The target was the nitrite reductase (NADH) small subunit.

Target sequence: MKARTRWDVVCTVEDLVPDSGIAVWTKDGPVAVFYLPHRLPALFAVSHTDPFSGSNVLARGITGDVGGEPVVASPLYKQHFSLRSGVCLEDDGVQVRTYPVLLDGDRILLELPVSADQMDTQAA

Starting binder sequence: MRYVEEIKMDPPLLEYLKRSLDEIDEIDEELIDRIADDLEEIAEEEVSNYERRDEIRAMAKAIRENRDDKDQVRWMLEVMLRNREYWKVIYPDQ

Predicted complex (target, then binder):
Amino acid sequence: MKARTRWDVVCTVEDLVPDSGIAVWTKDGPVAVFYLPHRLPALFAVSHTDPFSGSNVLARGITGDVGGEPVVASPLYKQHFSLRSGVCLEDDGVQVRTYPVLLDGDRILLELPVSADQMDTQAA
Amino acid sequence: MRYVEEIKMDPPLLEYLKRSLDEIDEIDEELIDRIADDLEEIAEEEVSNYERRDEIRAMAKAIRENRDDKDQVRWMLEVMLRNREYWKVIYPDQ
């Protein structure tokens, strides 16, 4: 059976930090949500886990733009990850997980995997 | 219930980081080790949330592991100083 997803409300627009990330501890683990108010789309979500160190720090990274691509630089080792694809710009064999994110009213939603138990409640 | 945790850096540590960056051209490995020790102490003594403690510990560990790489340590200190006001962790309702 293929994994299914659902949209979960994880925070509000008031929780966002402009040009920066916040850490959100979801059912799928920690997710870094970035708010880049001068972009369209303005919201990006990637795993909070730095794949080089295994440490949950990416929301603390420095956001930027490389050739038009929105990126975050790890606070530990300065590697840059695309906020669209999750691919490390310095080593394209390394990737962080990305999550679809949207704004609905003042609510921020992430598309997160569901467990088998959640699938039963959702399938109704 | 929804829970929001914000990390407030101890003012003496914050002033210490500012001073350290002003003087970093003459990098001092003892200073860098003390900053890492102070961060670990803050994590143990001032922060009740385990995940926030883990984030601070990860940064302290990375600083210690890279004390011989001046540019890398400067990067980590600058990022830590910039993060003092937006170190925010959300635990969604559910």

All structures and outcomes here came from computational prediction rather than measurement, so real binding may differ.

## Candidate 1

E65D/Q72H/Q94N raised computed binding and became the parent. In binder helix 3, E65 had only grazed target Y77, whereas the shorter D65 packed against it and formed a hydrogen bond. In helix 4, H72 did what glutamine had done, bonding to the backbone of target L76 and resting on Y77. At the binder's C-terminus, N94 settled against target K27, which Q94 had hardly reached. The closer fit to target Y77 was a plausible source of the gain, but no mutation was tested alone.

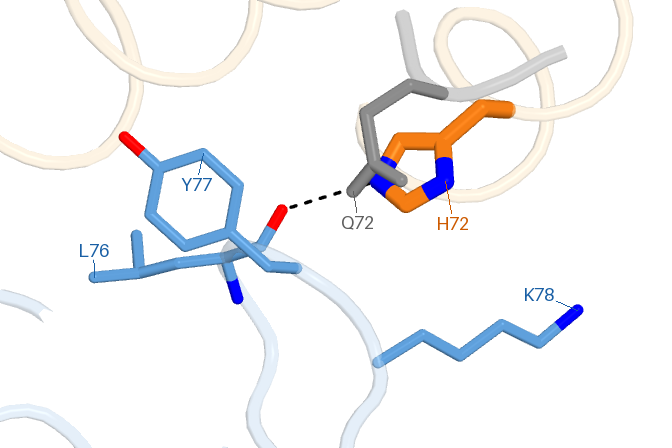
Q72H beside target L76, Y77 and K78, with the old side chain in gray, the new one in orange and target residues in blue. Throughout, dashed lines are the polar contacts of just the one model drawn; the discussion ignores those that don't recur across predictions.

## Candidate 2

Predicted affinity rose with R2Y/N66V, and both mutations were carried forward. In binder strand 1, position 2 gave up a salt bridge to target D15 and instead laid a tyrosine ring against target V10. In helix 3, V66 packed on target Y77, where asparagine had made only glancing contact with that residue and L76. Both mutations put nonpolar surface against hydrophobic target side chains, and either or both could have helped.

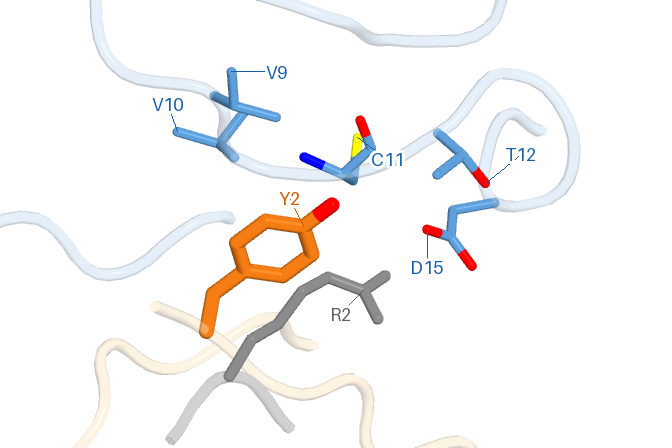
R2Y with the target stretch from V9 to T12, and D15.

## Candidate 3

With R84L, computed binding went up, making this the new parent. Neither arginine nor leucine at this helix 4 position made lasting contact with the target. Elsewhere, binder Y2 gained a hydrogen bond to the backbone of target T12, and binder I90 picked up target D15 while losing I22. The effect was presumably indirect, perhaps through leucine steadying the helix, but the contacts did not establish a cause.

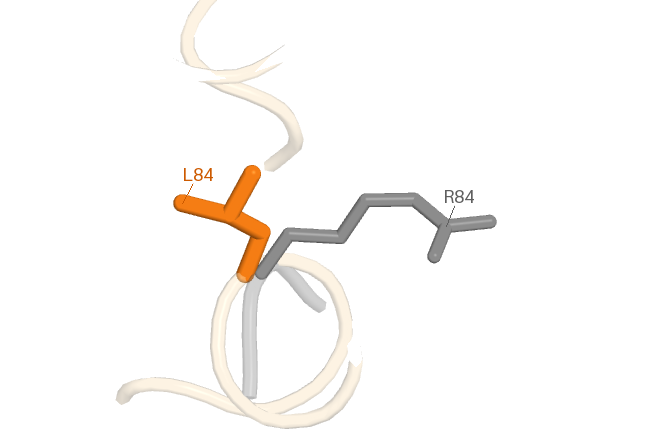
R84L, with no target residue near enough to be drawn.

## Candidate 4

I27A/M80F/W87I lowered predicted affinity and was dropped. Binder positions 27, in a loop, and 80, in helix 4, stayed clear of the target before and after. In the loop leading to strand 2, I87 still lay against target R60, but without the broad aromatic face that suits an arginine. Binder Y2 also moved from target C11 and T12 toward D8, V24 and T26. This candidate alone could not show which mutation was responsible.

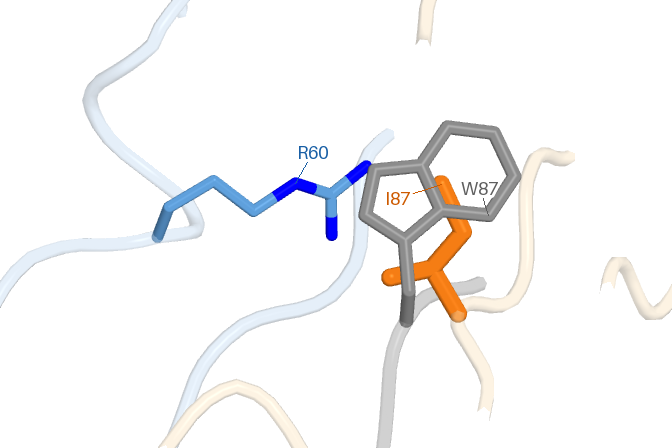
W87I next to target R60.

## Candidate 5

Computed binding went down sharply with E51A/A58K/W75V, and the parent was retained. The binder could no longer be placed reliably, so only the old contacts offered clues. In helix 3, E51 had packed on target W25 and A58 on target L76, while W75 in helix 4 had spanned target I62, P75 and K78. Shrinking two contact residues could have left gaps, and a long, charged lysine may have fitted poorly against leucine.

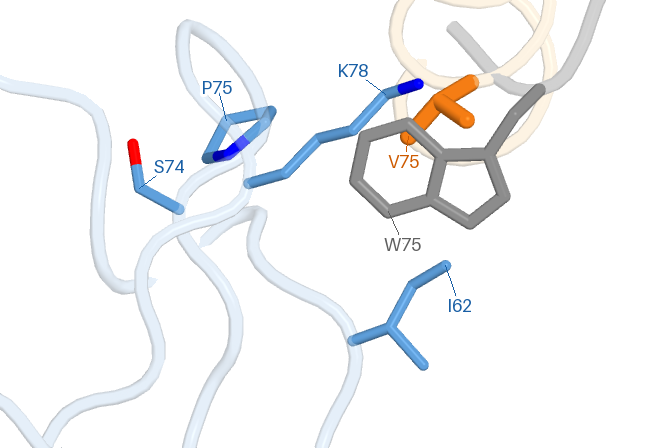
W75V with target I62, S74, P75 and K78.

## Candidate 6

L14E/E46N left predicted affinity about level and was not kept. These positions, in binder helices 1 and 2, had no persistent target contact with either the old or the new side chains, consistent with the lack of effect. Binder P92 swapped target W25 for V10 and V24, to no evident advantage.

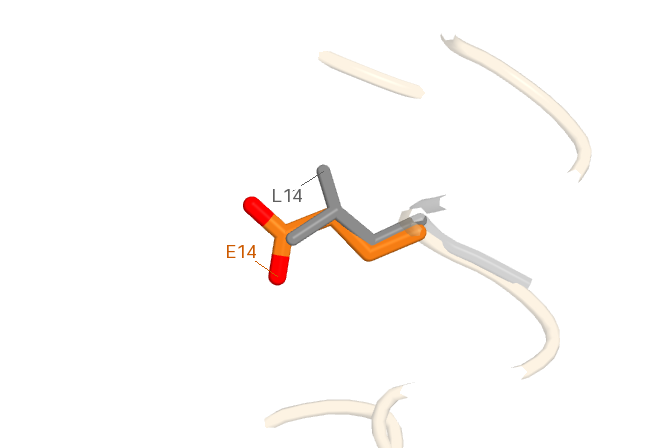
L14E, with no target residue within drawing range.

## Candidate 7

Computed binding barely moved with V89I/I90V, so the parent stayed. Both positions lay in binder strand 2, which paired with the target strand carrying A23 and W25. Binder I89 kept its packing on target W25 but lost A23. Binder V90 lost target D15 while retaining C11, V24 and the backbone hydrogen bonds to A23 and W25. Valine and isoleucine are both hydrophobic, β-branched strand formers, which probably made the exchange easy to absorb.

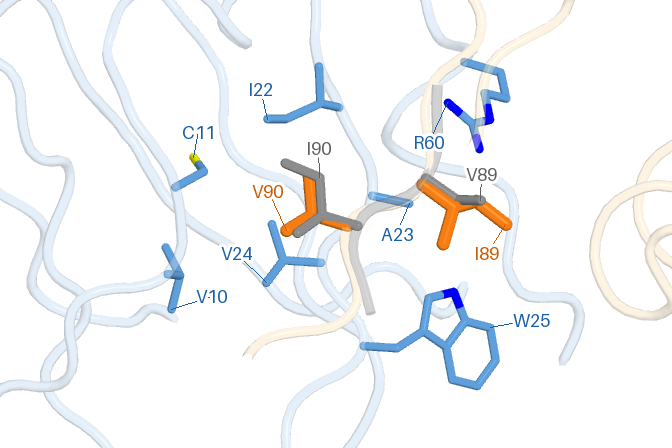
V89I and I90V among target residues including C11, A23, V24 and W25.

## Candidate 8

I90V alone made little difference to predicted affinity and was set aside. The smaller side chain again covered target C11 and V24, and the strand pairing held. Binder K88 added a contact with target V17. Isoleucine's extra methyl group and its reach to target D15 appeared dispensable.

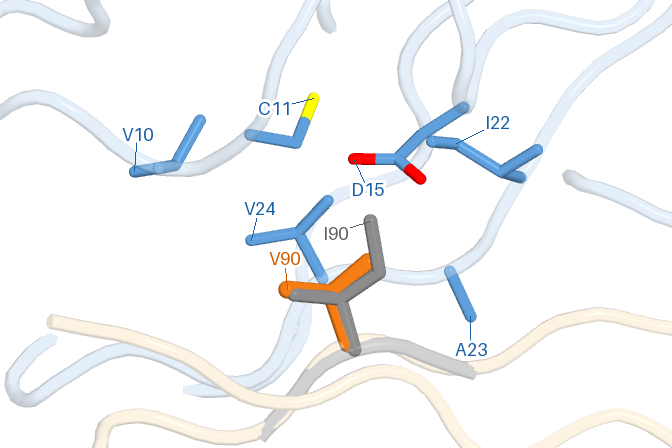
I90V with target V10, C11, D15 and I22 through V24.

## Candidate 9

A58I/D65S/V89R brought a large fall in predicted affinity and was discarded. No dependable binding arrangement emerged. In the parent, binder A58 had sat against target L76, D65 had bonded to target Y77, and V89 had packed on target A23 and W25. Isoleucine might have crowded the first site, serine might have fallen short of the second, and arginine brought charge to the hydrophobic third. Like candidate 5, this one enlarged A58, a suggestive link that did not isolate the cause.

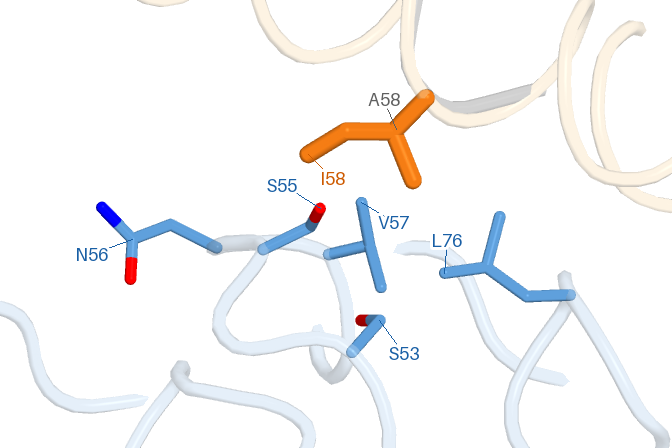
A58I laid onto the parent's pose, near target S53, S55, N56, V57 and L76.

## Candidate 10

For P92L, computed binding was essentially unchanged, and proline stayed. At the end of binder strand 2, P92 had packed on target W25. Leucine reached target D8, V10 and T26 and formed a backbone hydrogen bond with W25, plausibly using the amide hydrogen that proline lacks. Losses elsewhere may have offset this: binder Y2 lost its bond to target T12, A58 left target L76, and I90 left target D15.

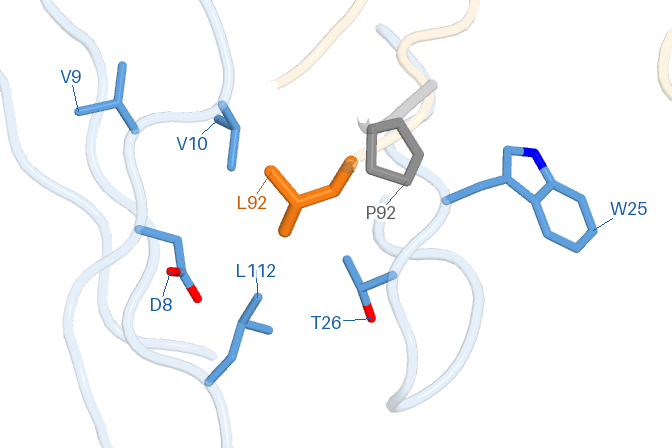
P92L with target residues including D8, V10, W25 and T26.

## Candidate 11

Predicted affinity held steady with D68G, which was not adopted. This position, in the loop between binder helices 3 and 4, did not engage the target as either residue. Binder Y2 lost target V10 and binder P92 moved from target W25 to V10 and V24, but the loop seemed to tolerate losing a charge and gaining flexibility.

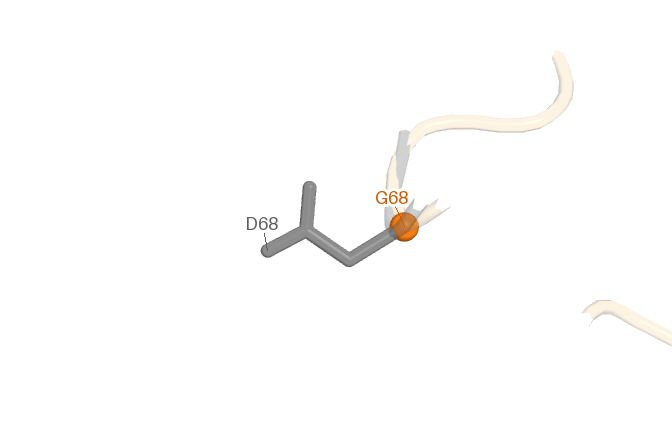
D68G, too far from the target for any of its residues to appear.

## Candidate 12

V89I by itself neither raised nor lowered computed binding appreciably, and the parent remained. As in candidate 7, isoleucine stayed on target W25 and lost A23. Together with candidate 8, this indicated that the paired mutation had not hidden a gain at one position behind a loss at the other.

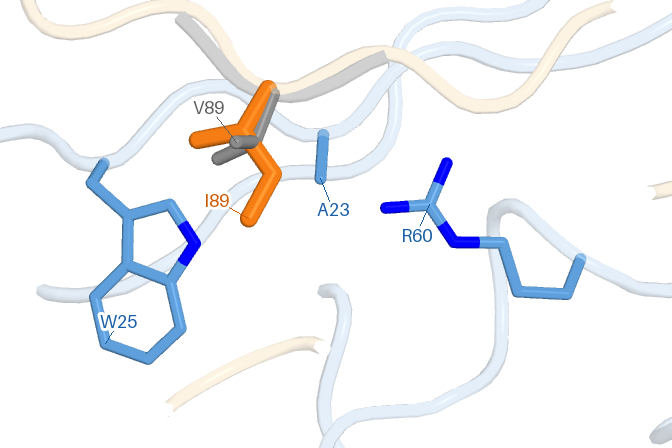
V89I beside target A23, W25 and R60.

## Candidate 13

Predicted affinity fell with V4L/V79D/Y91K, and the mutations were dropped. In binder strand 1, L4 only brushed target D15, as valine had. In helix 4, D79 still met target I62, but now set a carboxylate against a hydrophobic side chain, and binder R82 lost its own contact with that residue. In strand 2, K91 hardly reached target W25, on which tyrosine had packed. Either the misplaced charge or the lost aromatic contact could have accounted for the fall.

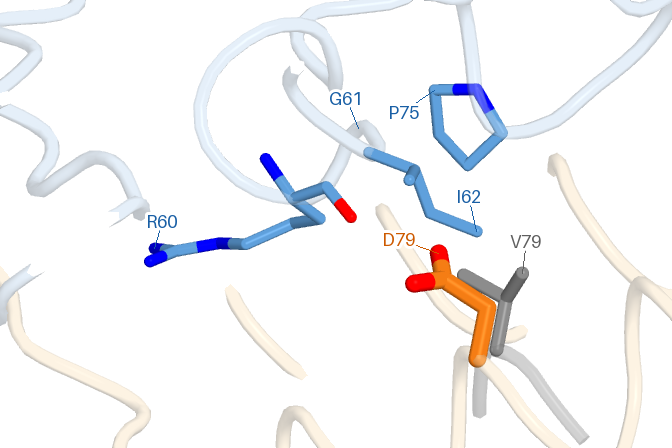
V79D with target R60, G61, I62 and P75.

## Candidate 14

Y2H gave about the same computed binding as the parent, which kept its tyrosine. Histidine preserved the packing on target C11 and D15 and the hydrogen bond to D15, but lost target V10 and the bond to the T12 backbone. Binder P92 took up contact with target V10 and V24. A smaller ring capable of hydrogen bonding seemed sufficient here.

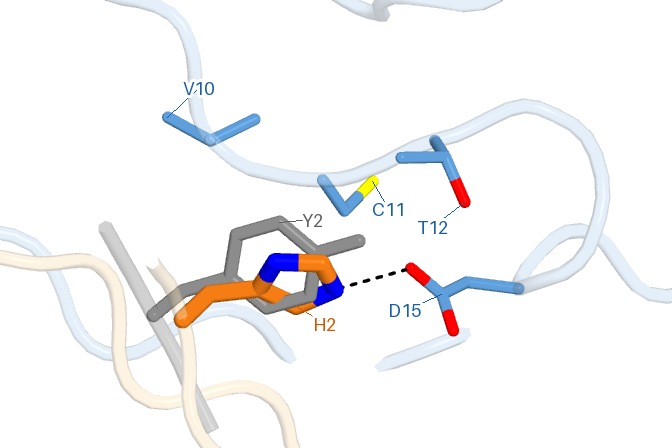
Y2H with target V10, C11, T12 and D15.

## Candidate 15

No clear change in predicted affinity followed M59Q/D65N/P92Q, and it was not carried forward. In binder helix 3, Q59 held target L76 but lost P75. Binder N65 reproduced aspartate's packing and hydrogen bond with target Y77, suggesting that the negative charge was unnecessary. Binder Q92 packed on target T26 and bonded to the backbone at W25 and K27. Further along the strand, however, binder K88 lost its pairing with target A23, possibly cancelling any benefit.

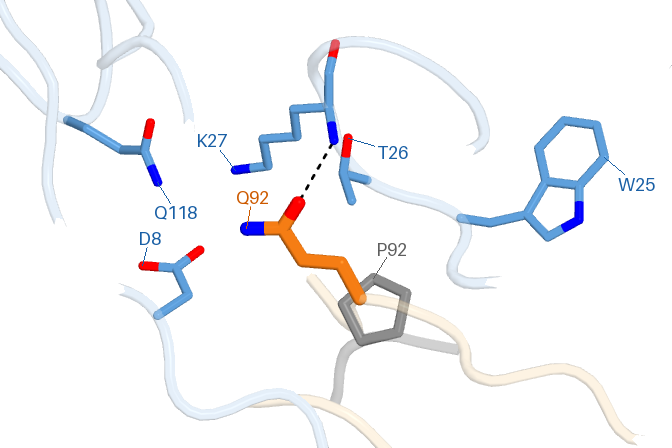
P92Q with target residues including W25, T26 and K27.

## Candidate 16

W87I on its own sent computed binding down, so tryptophan was retained. Isoleucine still touched target R60, but binder K88 lost target I22, and binder Y2 again shifted from target C11 and T12 toward D8 and V24. This mutation could therefore have been enough to explain candidate 4. Tryptophan may have offered the arginine a cation–π partner or helped position the adjoining strand, roles that a smaller aliphatic side chain would fill poorly.

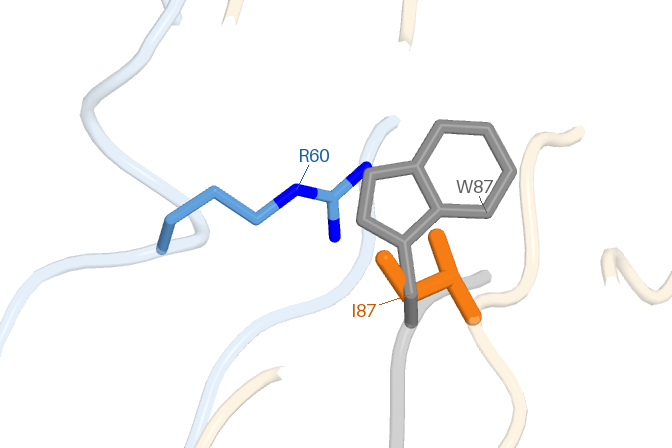
W87I alongside target R60.

## Candidate 17

With K88L/I90L, predicted affinity fell, and the parent stood. The binder shifted on the target, and strand 2 lost its pairing at both positions. Binder K88 had packed on target I22 and bonded to the backbone at D15, A23 and R60, whereas L88 held no stable contact. Binder L90 left target C11, D15 and V24 for V17, and binder W87 came away from target R60. Losing lysine's polar tip, the β-branch at position 90, or both may have unseated the strand.

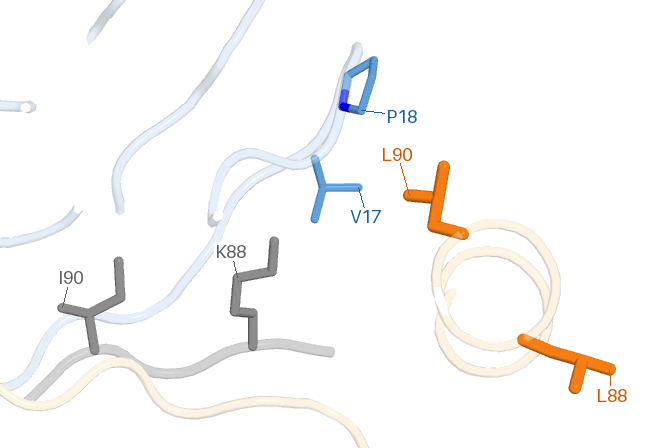
K88L and I90L near target V17 and P18, with the old binder laid onto the new pose.

## Candidate 18

Computed binding stayed roughly where it was with R82H, and the mutation was not kept. From binder helix 4, arginine had bonded to target S20 and the D19 backbone and packed on I62. The shorter histidine lost those bonds and only skimmed target I62. The contacts did not explain why this cost so little, although exposed hydrogen bonds often add little because water competes for them.

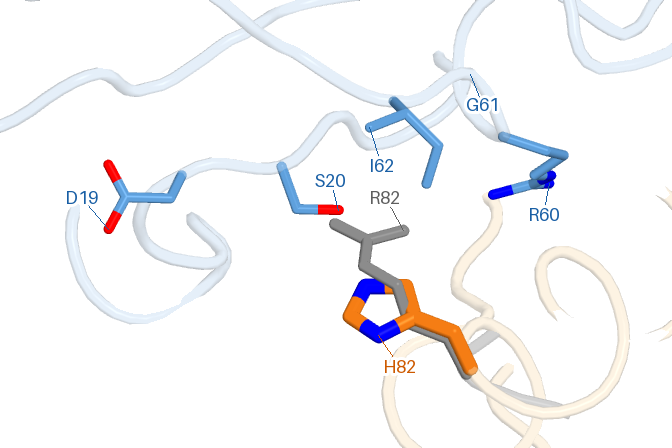
R82H with target D19, S20, R60, G61 and I62.

## Final design

Candidate 3 was the best overall, with predicted affinity far above that of the starting binder and a confidently modelled interface. It carried R2Y/E65D/N66V/Q72H/R84L/Q94N.

Final sequence: MYYVEEIKMDPPLLEYLKRSLDEIDEIDEELIDRIADDLEEIAEEEVSNYERRDEIRAMAKAIRDVRDDKDHVRWMLEVMLRNLEYWKVIYPDN

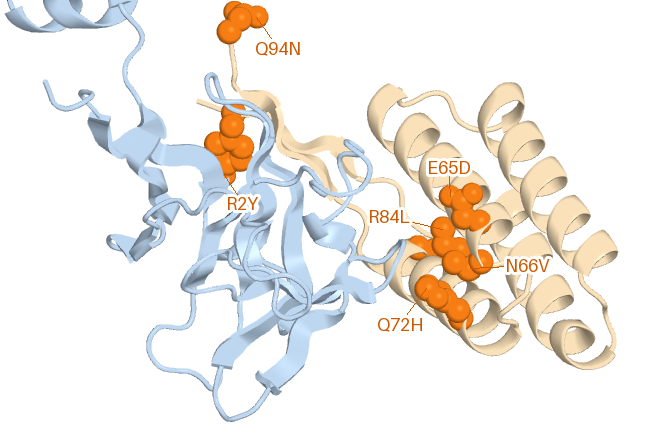
The final complex, with the target in pale blue, the binder in pale orange and side chains that differ from the start as orange spheres.

## What the predictions favored

The predictions favored a binder strand paired with target A23 and W25. Along it, they supported lysine at binder position 88, valine or isoleucine at 89 and 90, and tyrosine at 91 against target W25. Just before the strand, tryptophan at 87 was preferable to isoleucine against target R60, the clearest preference isolated at a contact position. Beside it, tyrosine or histidine at binder position 2 suited target C11 and D15.

The binder's helices covered target I62 and the P75–Y77 loop. Favored designs had a short hydrogen-bonding aspartate or asparagine at binder position 65, valine at 66 and histidine at 72, all around target Y77. They also kept a small alanine at 58 against target L76, and tryptophan at 75 and valine at 79 against target I62, though all this rested on combined mutations. Leucine at binder position 84 improved computed binding without a direct contact, while positions 14, 46, 68, 82 and 92 tolerated the changes tried.

The predictions argued against combinations that enlarged binder A58, shrank W75, put charge at 79, 89 or 91, or placed leucine at both 88 and 90. Extra contacts at the end of the binder strand brought no predicted gain when others were lost in exchange.